Mutating a nanobody against Streptomyces alpha-ketoglutarate decarboxylase

The starting design is a nanobody that sits across strands and loops of Streptomyces alpha-ketoglutarate decarboxylase, using all three complementarity-determining regions (CDRs) and a little framework.

Target sequence, possibly one domain of the enzyme: MKGYNVKGGRVVFDIGDSAAELVSATPAAGWQMQVWTQPTWIRVTFTQDGHEVSVFCTWNGHPPMVQFDER

Starting design: EVQLVESGGGLVQAGGSLRLFCAASGFTDSIYVMAWLRQAPGKRREWVATIARDGTTEYADSVKDRFTISRDNAKNTVSLQMNSLKPEDTAIYFCARYVIDLDDPSAPEYVYWGQGTQVTVSS

Numbering is sequential along each chain and follows no antibody scheme. In CDR1, I31 lies against target F56 and D69, V33 meets target H62 and M65, and the Y32 backbone hydrogen-bonds to target Q67. Framework W47 rests on target H62 and P63. CDR2 covers target M65, Q67 and D69, while CDR3 stretches from the target's N60–H62 loop across F56 to W36.

All structures and outcomes here come from computation, with no affinity measured. Each mutant alters the binder and is made from, and compared with, the best design so far.

1. What does R53L in CDR2 do?

Result: It is predicted to be tolerated, without gain, and is not kept. Leucine gives up the salt bridge to target D69, but keeps the backbone hydrogen bond to target Q67 and packs against that residue. Either the salt bridge contributes little or the new packing compensates.

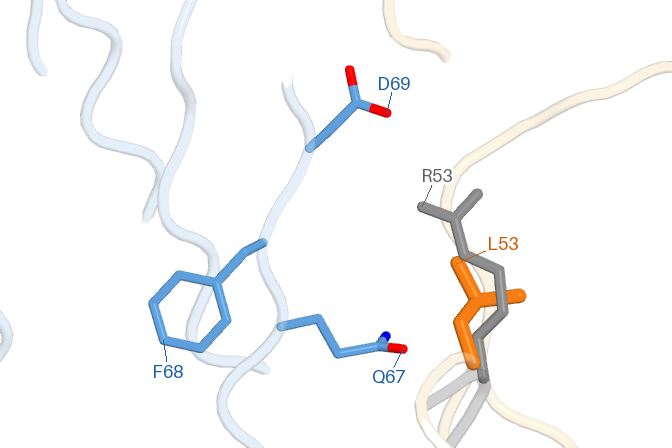
R53L beside target Q67, F68 and D69, with the old side chain gray, the new one orange and target residues blue. The close-ups each come from a single predicted structure, whose polar contacts are dashed; only those that persist from model to model count as bonds in the text.

2. How does E58W in CDR2 fare with L102E in CDR3?

Result: The pair is expected to reduce affinity and is dropped. Beforehand, E58 lies on target M65, and L102 on target F56 and D69; the mutant cannot be placed reliably. A carboxylate may be unwelcome beside an aromatic ring and another acid, but the bulky tryptophan could also be responsible.

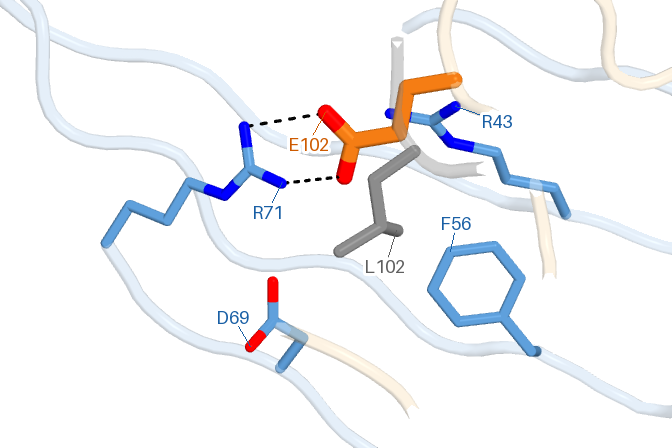
L102E with target R43, F56, D69 and R71.

3. What follows from D29F in CDR1, R53S in CDR2, and S106D and A107N in CDR3?

Result: This mutant is predicted to be damaging and is set aside. Its position on the target is uncertain. Serine cannot reproduce the R53 salt bridge to target D69, whereas D29 has no stable contact to lose, and S106 and A107 only graze target tryptophans. No single cause stands out.

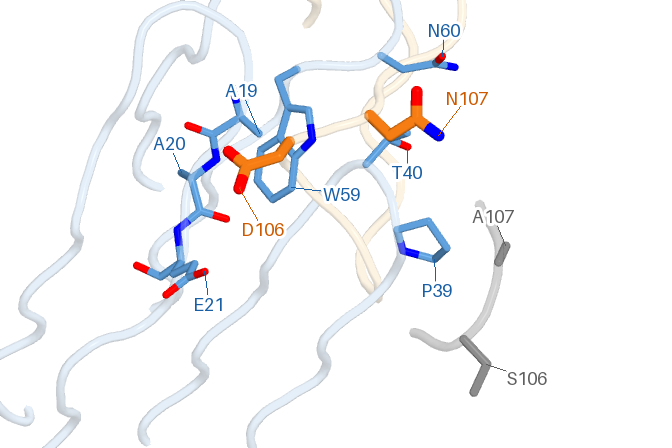
S106D and A107N, laid onto the earlier design's pose, with target residues including P39, T40, W59 and N60.

4. What is the effect of E109H in CDR3?

Result: It is expected to reduce affinity, so E109 stays. Glutamate rests against target N60, and with histidine no dependable binding arrangement emerges. Since this is the only mutation, the position appears to need glutamate's charge or flexible shape.

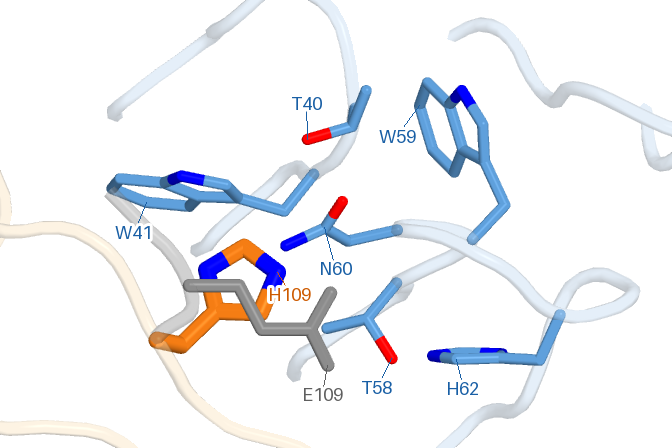
E109H with target residues including W41, N60 and H62.

5. What happens when CDR2 takes both R53K and E58R?

Result: Affinity is expected to stay about the same, and the mutant is not adopted. K53 loses the links to target Q67 and D69. R58 only brushes target P64 and M65, where glutamate packs against the methionine, while binder Y110 gains contact with target G61. Again, the salt bridge looks dispensable in the starting design.

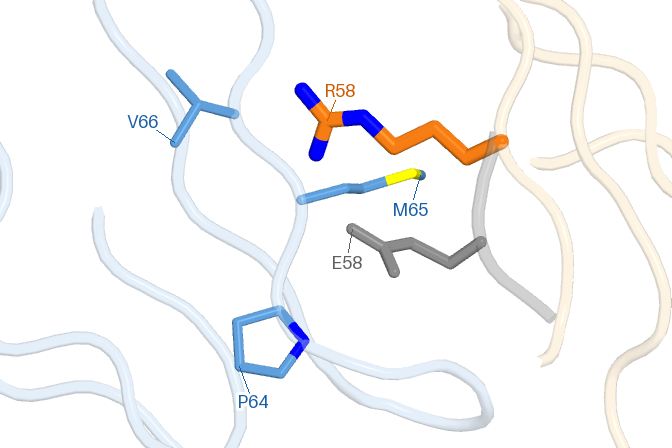
E58R beside target P64, M65 and V66.

6. How does A52I in CDR2 fare?

Result: It is expected to enhance affinity, giving a new best design so far. Alanine touches only target Q67, whereas isoleucine also reaches target M65. The larger hydrophobic side chain probably fills space beside the methionine that a methyl group leaves open.

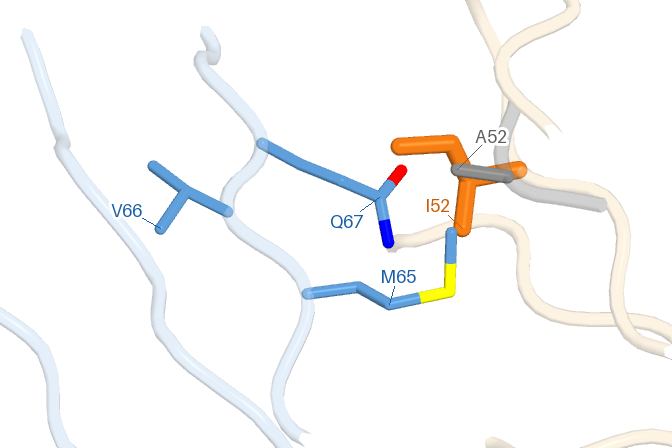
A52I beside target M65, V66 and Q67.

7. What does I100Y in CDR3 do?

Result: It is predicted to be advantageous and is carried forward. Isoleucine lies against target W41, F56 and T58. Tyrosine packs with target W41 and T58 and hydrogen-bonds to the threonine. Nearby, the L102 backbone gains a hydrogen bond to target R71, and P105 meets target R43. A ring bearing a hydroxyl plausibly suits this partly aromatic, partly polar patch.

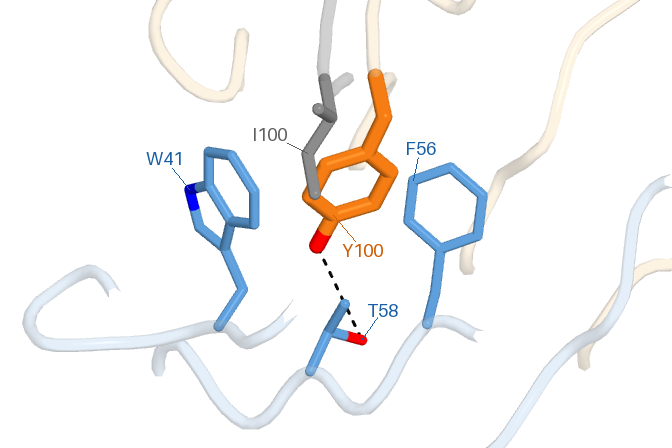
I100Y with target W41, F56 and T58.

8. What comes of V33I in CDR1, I52A in CDR2, and Y98F and S106P in CDR3?

Result: Together they are expected to reduce affinity, and none is kept. Residue 33 shifts from target H62 to M65 and Q67, A52 no longer reaches target M65, and F98 lacks tyrosine's hydrogen bond to the target N60 backbone. P106 gains contacts with target W36, W41 and R43, but binder L102 and P105 lose theirs with that arginine. Undoing A52I probably contributes, though its share is not isolated.

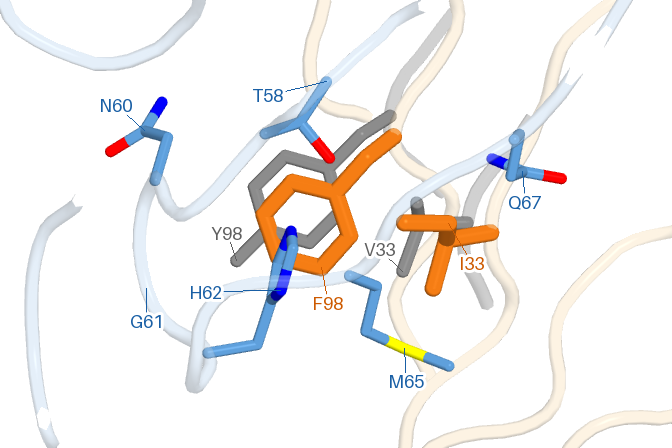
Y98F and V33I with target residues including N60, H62, M65 and Q67.

9. How does E58R in CDR2 fare with P105G, A107P and P108I in CDR3?

Result: The combination is predicted to be advantageous and becomes the best design so far. R58 keeps contact with target M65, adds target P63 and hydrogen-bonds to the target P64 backbone. P107 settles against target W36, W41 and R43, where alanine only skims W41. G105 gives up proline's packing on target W36 and R43, I108 hardly reaches the target, and L102 loses a backbone hydrogen bond to target R43. Proline rings pack well on tryptophans, so relocating one may help, but the gain belongs to the whole set.

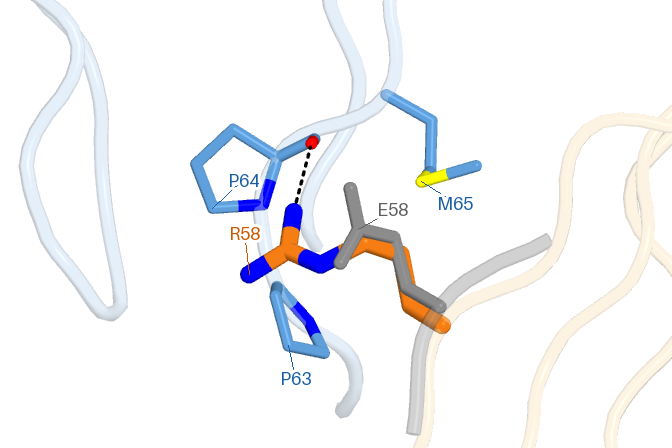
E58R with target P63, P64 and M65.

10. What is the effect of M34S in CDR1?

Result: It is predicted to be tolerated, with no advantage, so M34 remains. Neither side chain makes a lasting target contact, consistent with a position that usually faces the nanobody core. Binder T50 merely trades target M65 for H62.

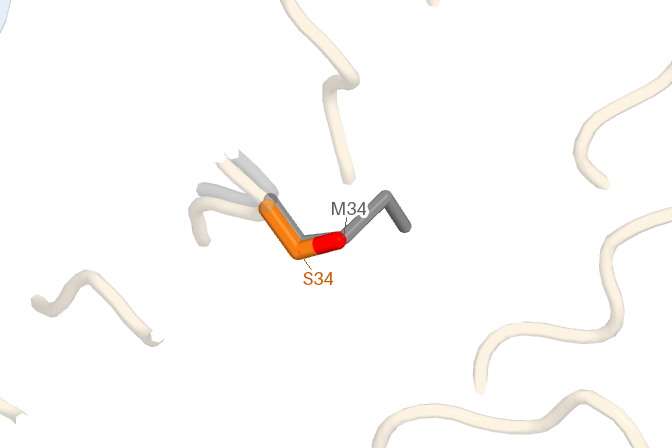
M34S, with no target residue close enough to be drawn.

11. What follows from S30T in CDR1, R58S in CDR2, and Y100N and L102G in CDR3?

Result: This set is expected to reduce affinity greatly and is discarded. The mutant has no trustworthy placement. Although S30 has no regular target partner, the other mutations strip away large side chains: R58 from target P63–M65, Y100 from target W41, F56 and T58, and L102 from target F56. Losing so much packing is a likely cause.

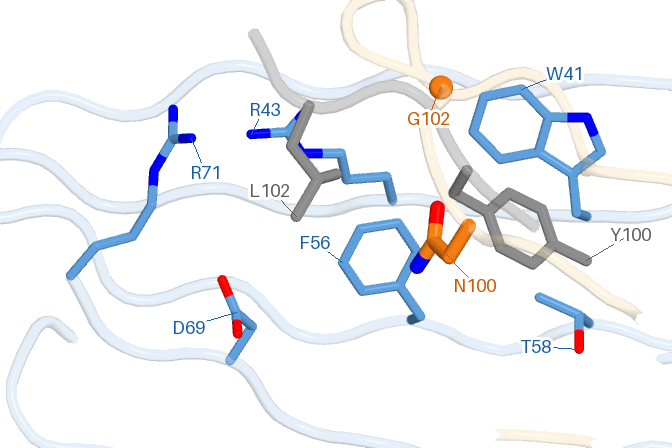
Y100N and L102G, laid onto the earlier design's pose, with target residues including W41, F56, T58 and R71.

12. What happens with T56S in CDR2 and S106L in CDR3?

Result: The pair is expected to enhance affinity, and both mutations are kept. Without threonine's methyl group, S56 only grazes target M65, and L106 loses serine's faint touch on target W36. Binder R53 regains its backbone hydrogen bond to target Q67. The loops may settle differently, but the mutated residues' own contacts do not explain the gain.

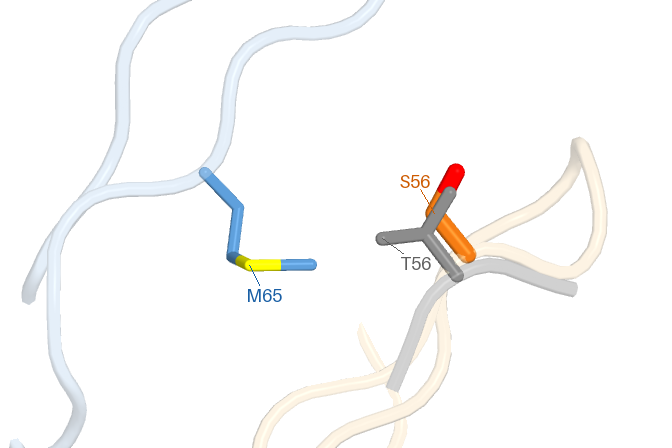
T56S beside target M65.

13. What does the charge reversal D101R in CDR3 do?

Result: It is predicted to be tolerated but no better, and is not adopted. Aspartate only brushes target W41 and R43, and arginine finds no consistent partner; elsewhere, binder S30 gains a hydrogen bond to target D69. Charge at position 101 seems to matter little.

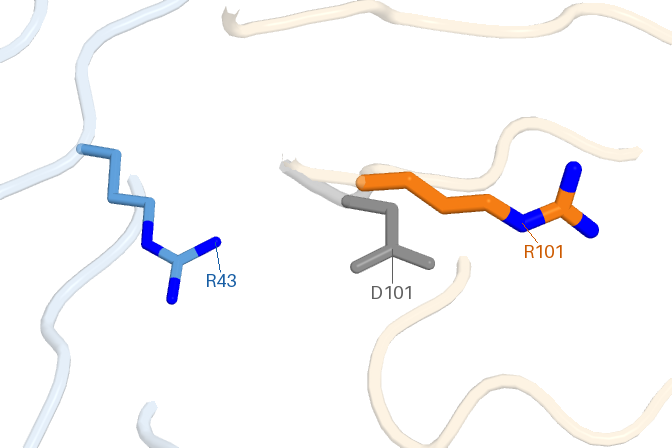
D101R with target R43.

14. How do R53H in CDR2 and P107Y in CDR3 fare together?

Result: They are predicted to be severely damaging and are dropped. H53 loses the backbone hydrogen bond to target Q67 and the salt bridge to target D69. Y107 keeps target W36 and W41 and hydrogen-bonds to target R43, but leaves target Q38. Binder Y100 also loses target F56, and L102 loses target W36. The larger ring may displace CDR3, though either mutation could be at fault.

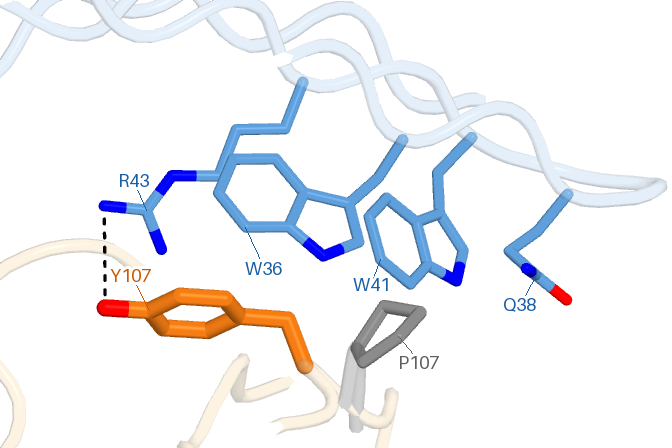
P107Y with target W36, Q38, W41 and R43.

15. What comes of Y32T in CDR1 with L102F, P107Y and I108L in CDR3?

Result: The mutant is expected to reduce affinity sharply and is not kept. T32 preserves the backbone hydrogen bond to target Q67. Residue 102 moves from target W36 and R43 to W41 and F56, Y107 hydrogen-bonds to target W36 but loses Q38, and L108 drifts out of contact. Binder V33 and Y98 gain contacts, while W47, T50 and R53 lose links to target H62, M65 and Q67, respectively. Added bulk in CDR3 may shift the whole nanobody.

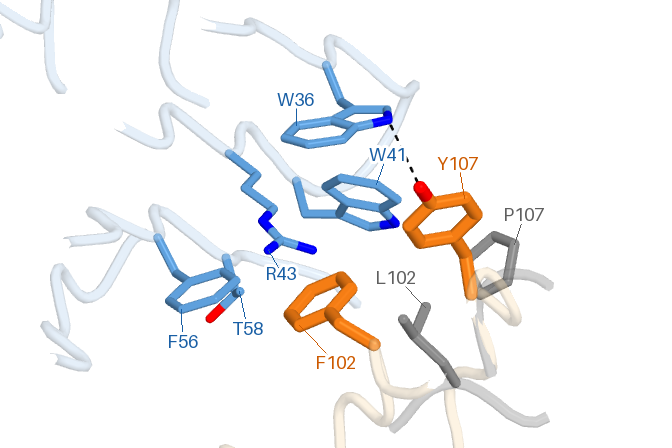
P107Y and L102F, with the old binder laid onto the new pose, beside target W36, W41, R43, F56 and T58.

16. What is the effect of D29S and V33T in CDR1 with D101N and E109Y in CDR3?

Result: The combination is predicted to be highly damaging and is set aside. T33 keeps target H62 and adds a hydrogen bond to target Q67, while Y109 reproduces glutamate's contacts with target W41 and N60. Positions 29 and 101 have marginal contacts at most. Binder L102 loses target W36, and P107 loses target Q38. These modest shifts hardly explain so large a loss; removing three negative charges may matter.

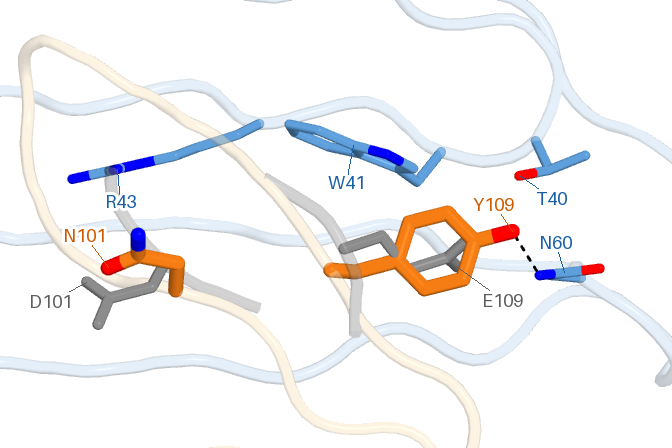
E109Y and D101N with target T40, W41, R43 and N60.

17. What does D29T in CDR1 do alone?

Result: It is expected to reduce affinity greatly, so D29 stays. Aspartate only skims target R71, yet the threonine mutant cannot be positioned with confidence. Direct contacts do not account for this. Aspartate may shape CDR1 or supply longer-range attraction, which would also fit mutants 3 and 16.

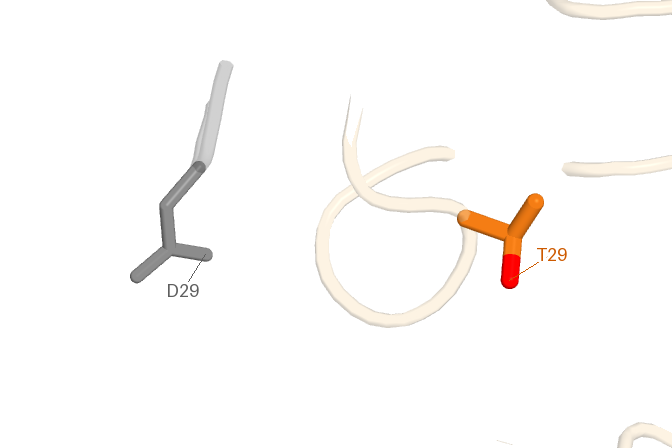
D29T, laid onto the earlier design's pose, with no target residue near enough to be drawn.

18. How does R53G in CDR2 fare with D101P, P107M and E109Q in CDR3?

Result: These mutations are predicted to be strongly damaging and are discarded. G53 loses the bonds to target Q67 and D69, and P101 has no persistent contact. M107 holds target W41 but not W36 or Q38, while Q109 keeps its hydrogen bond to target N60 but leaves W41. Binder L102 slides from target W36 and R43 to F56. Thinner coverage of the tryptophans may contribute.

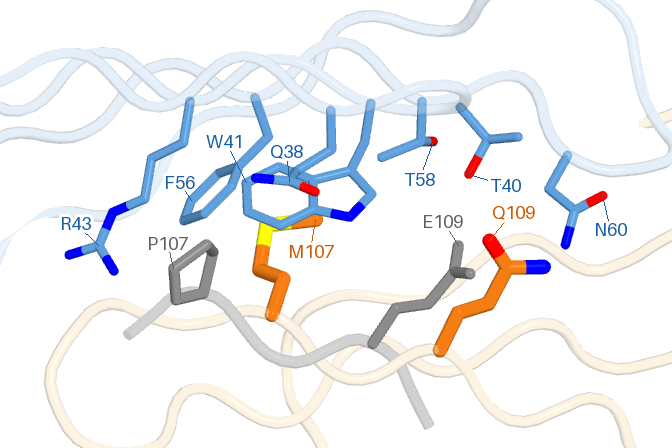
E109Q and P107M with target residues including Q38, W41 and N60.

19. What follows from R53N and R58L in CDR2 with Y100R and E109L in CDR3?

Result: They are expected to reduce affinity substantially, and none is adopted. No reliable complex emerges. The mutations remove the side chains that bond to target D69, P64 and N60, and replace the ring on target W41, F56 and T58 with a positive charge near target R43. Lost bonds, lost packing and repulsion are all plausible causes.

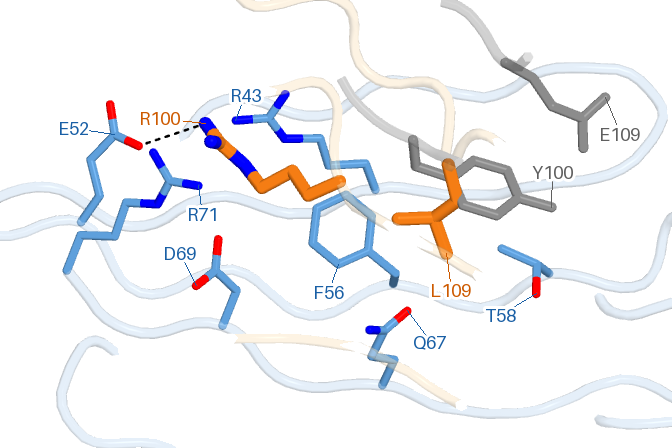
Y100R and E109L with target residues including R43, F56, T58 and D69.

The best design overall is mutant 12, which carries A52I, T56S, E58R, I100Y, P105G, S106L, A107P and P108I. It is predicted to bind far better than the starting design, and its interface is modelled with confidence.

Final design: EVQLVESGGGLVQAGGSLRLFCAASGFTDSIYVMAWLRQAPGKRREWVATIIRDGSTRYADSVKDRFTISRDNAKNTVSLQMNSLKPEDTAIYFCARYVYDLDDGLPIEYVYWGQGTQVTVSS

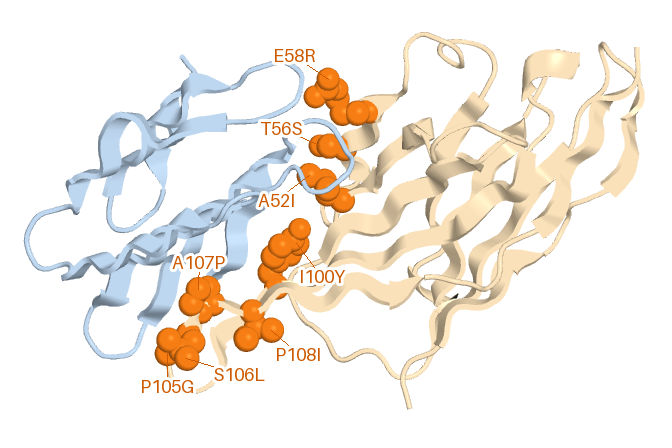
The whole final complex, with the target pale blue, the binder pale orange and side chains that differ from the start as orange spheres.

The predictions favor a binder that covers two neighboring surfaces. Along target H62–D69, they favor a branched hydrophobic side chain at binder position 52, spanning target M65 and Q67. Binder I31, V33, W47 and T50 supply surrounding packing, and the Y32 and R53 backbones hydrogen-bond to target Q67. Binder R58 reaches the target P64 backbone, though its benefit is never isolated.

On the aromatic surface of target W36, W41 and F56, the predictions favor tyrosine at binder position 100, accompanied by aliphatic L102 and compact P107. Between the two surfaces, binder Y98 and E109 offer hydrogen bonds to target N60.

They also favor keeping the binder's acidic D29 and E109, since a single substitution at either is predicted to be damaging. Bulky replacements for P107 and small or charged replacements for Y100 or L102 look best avoided, although that evidence comes only from combined mutations.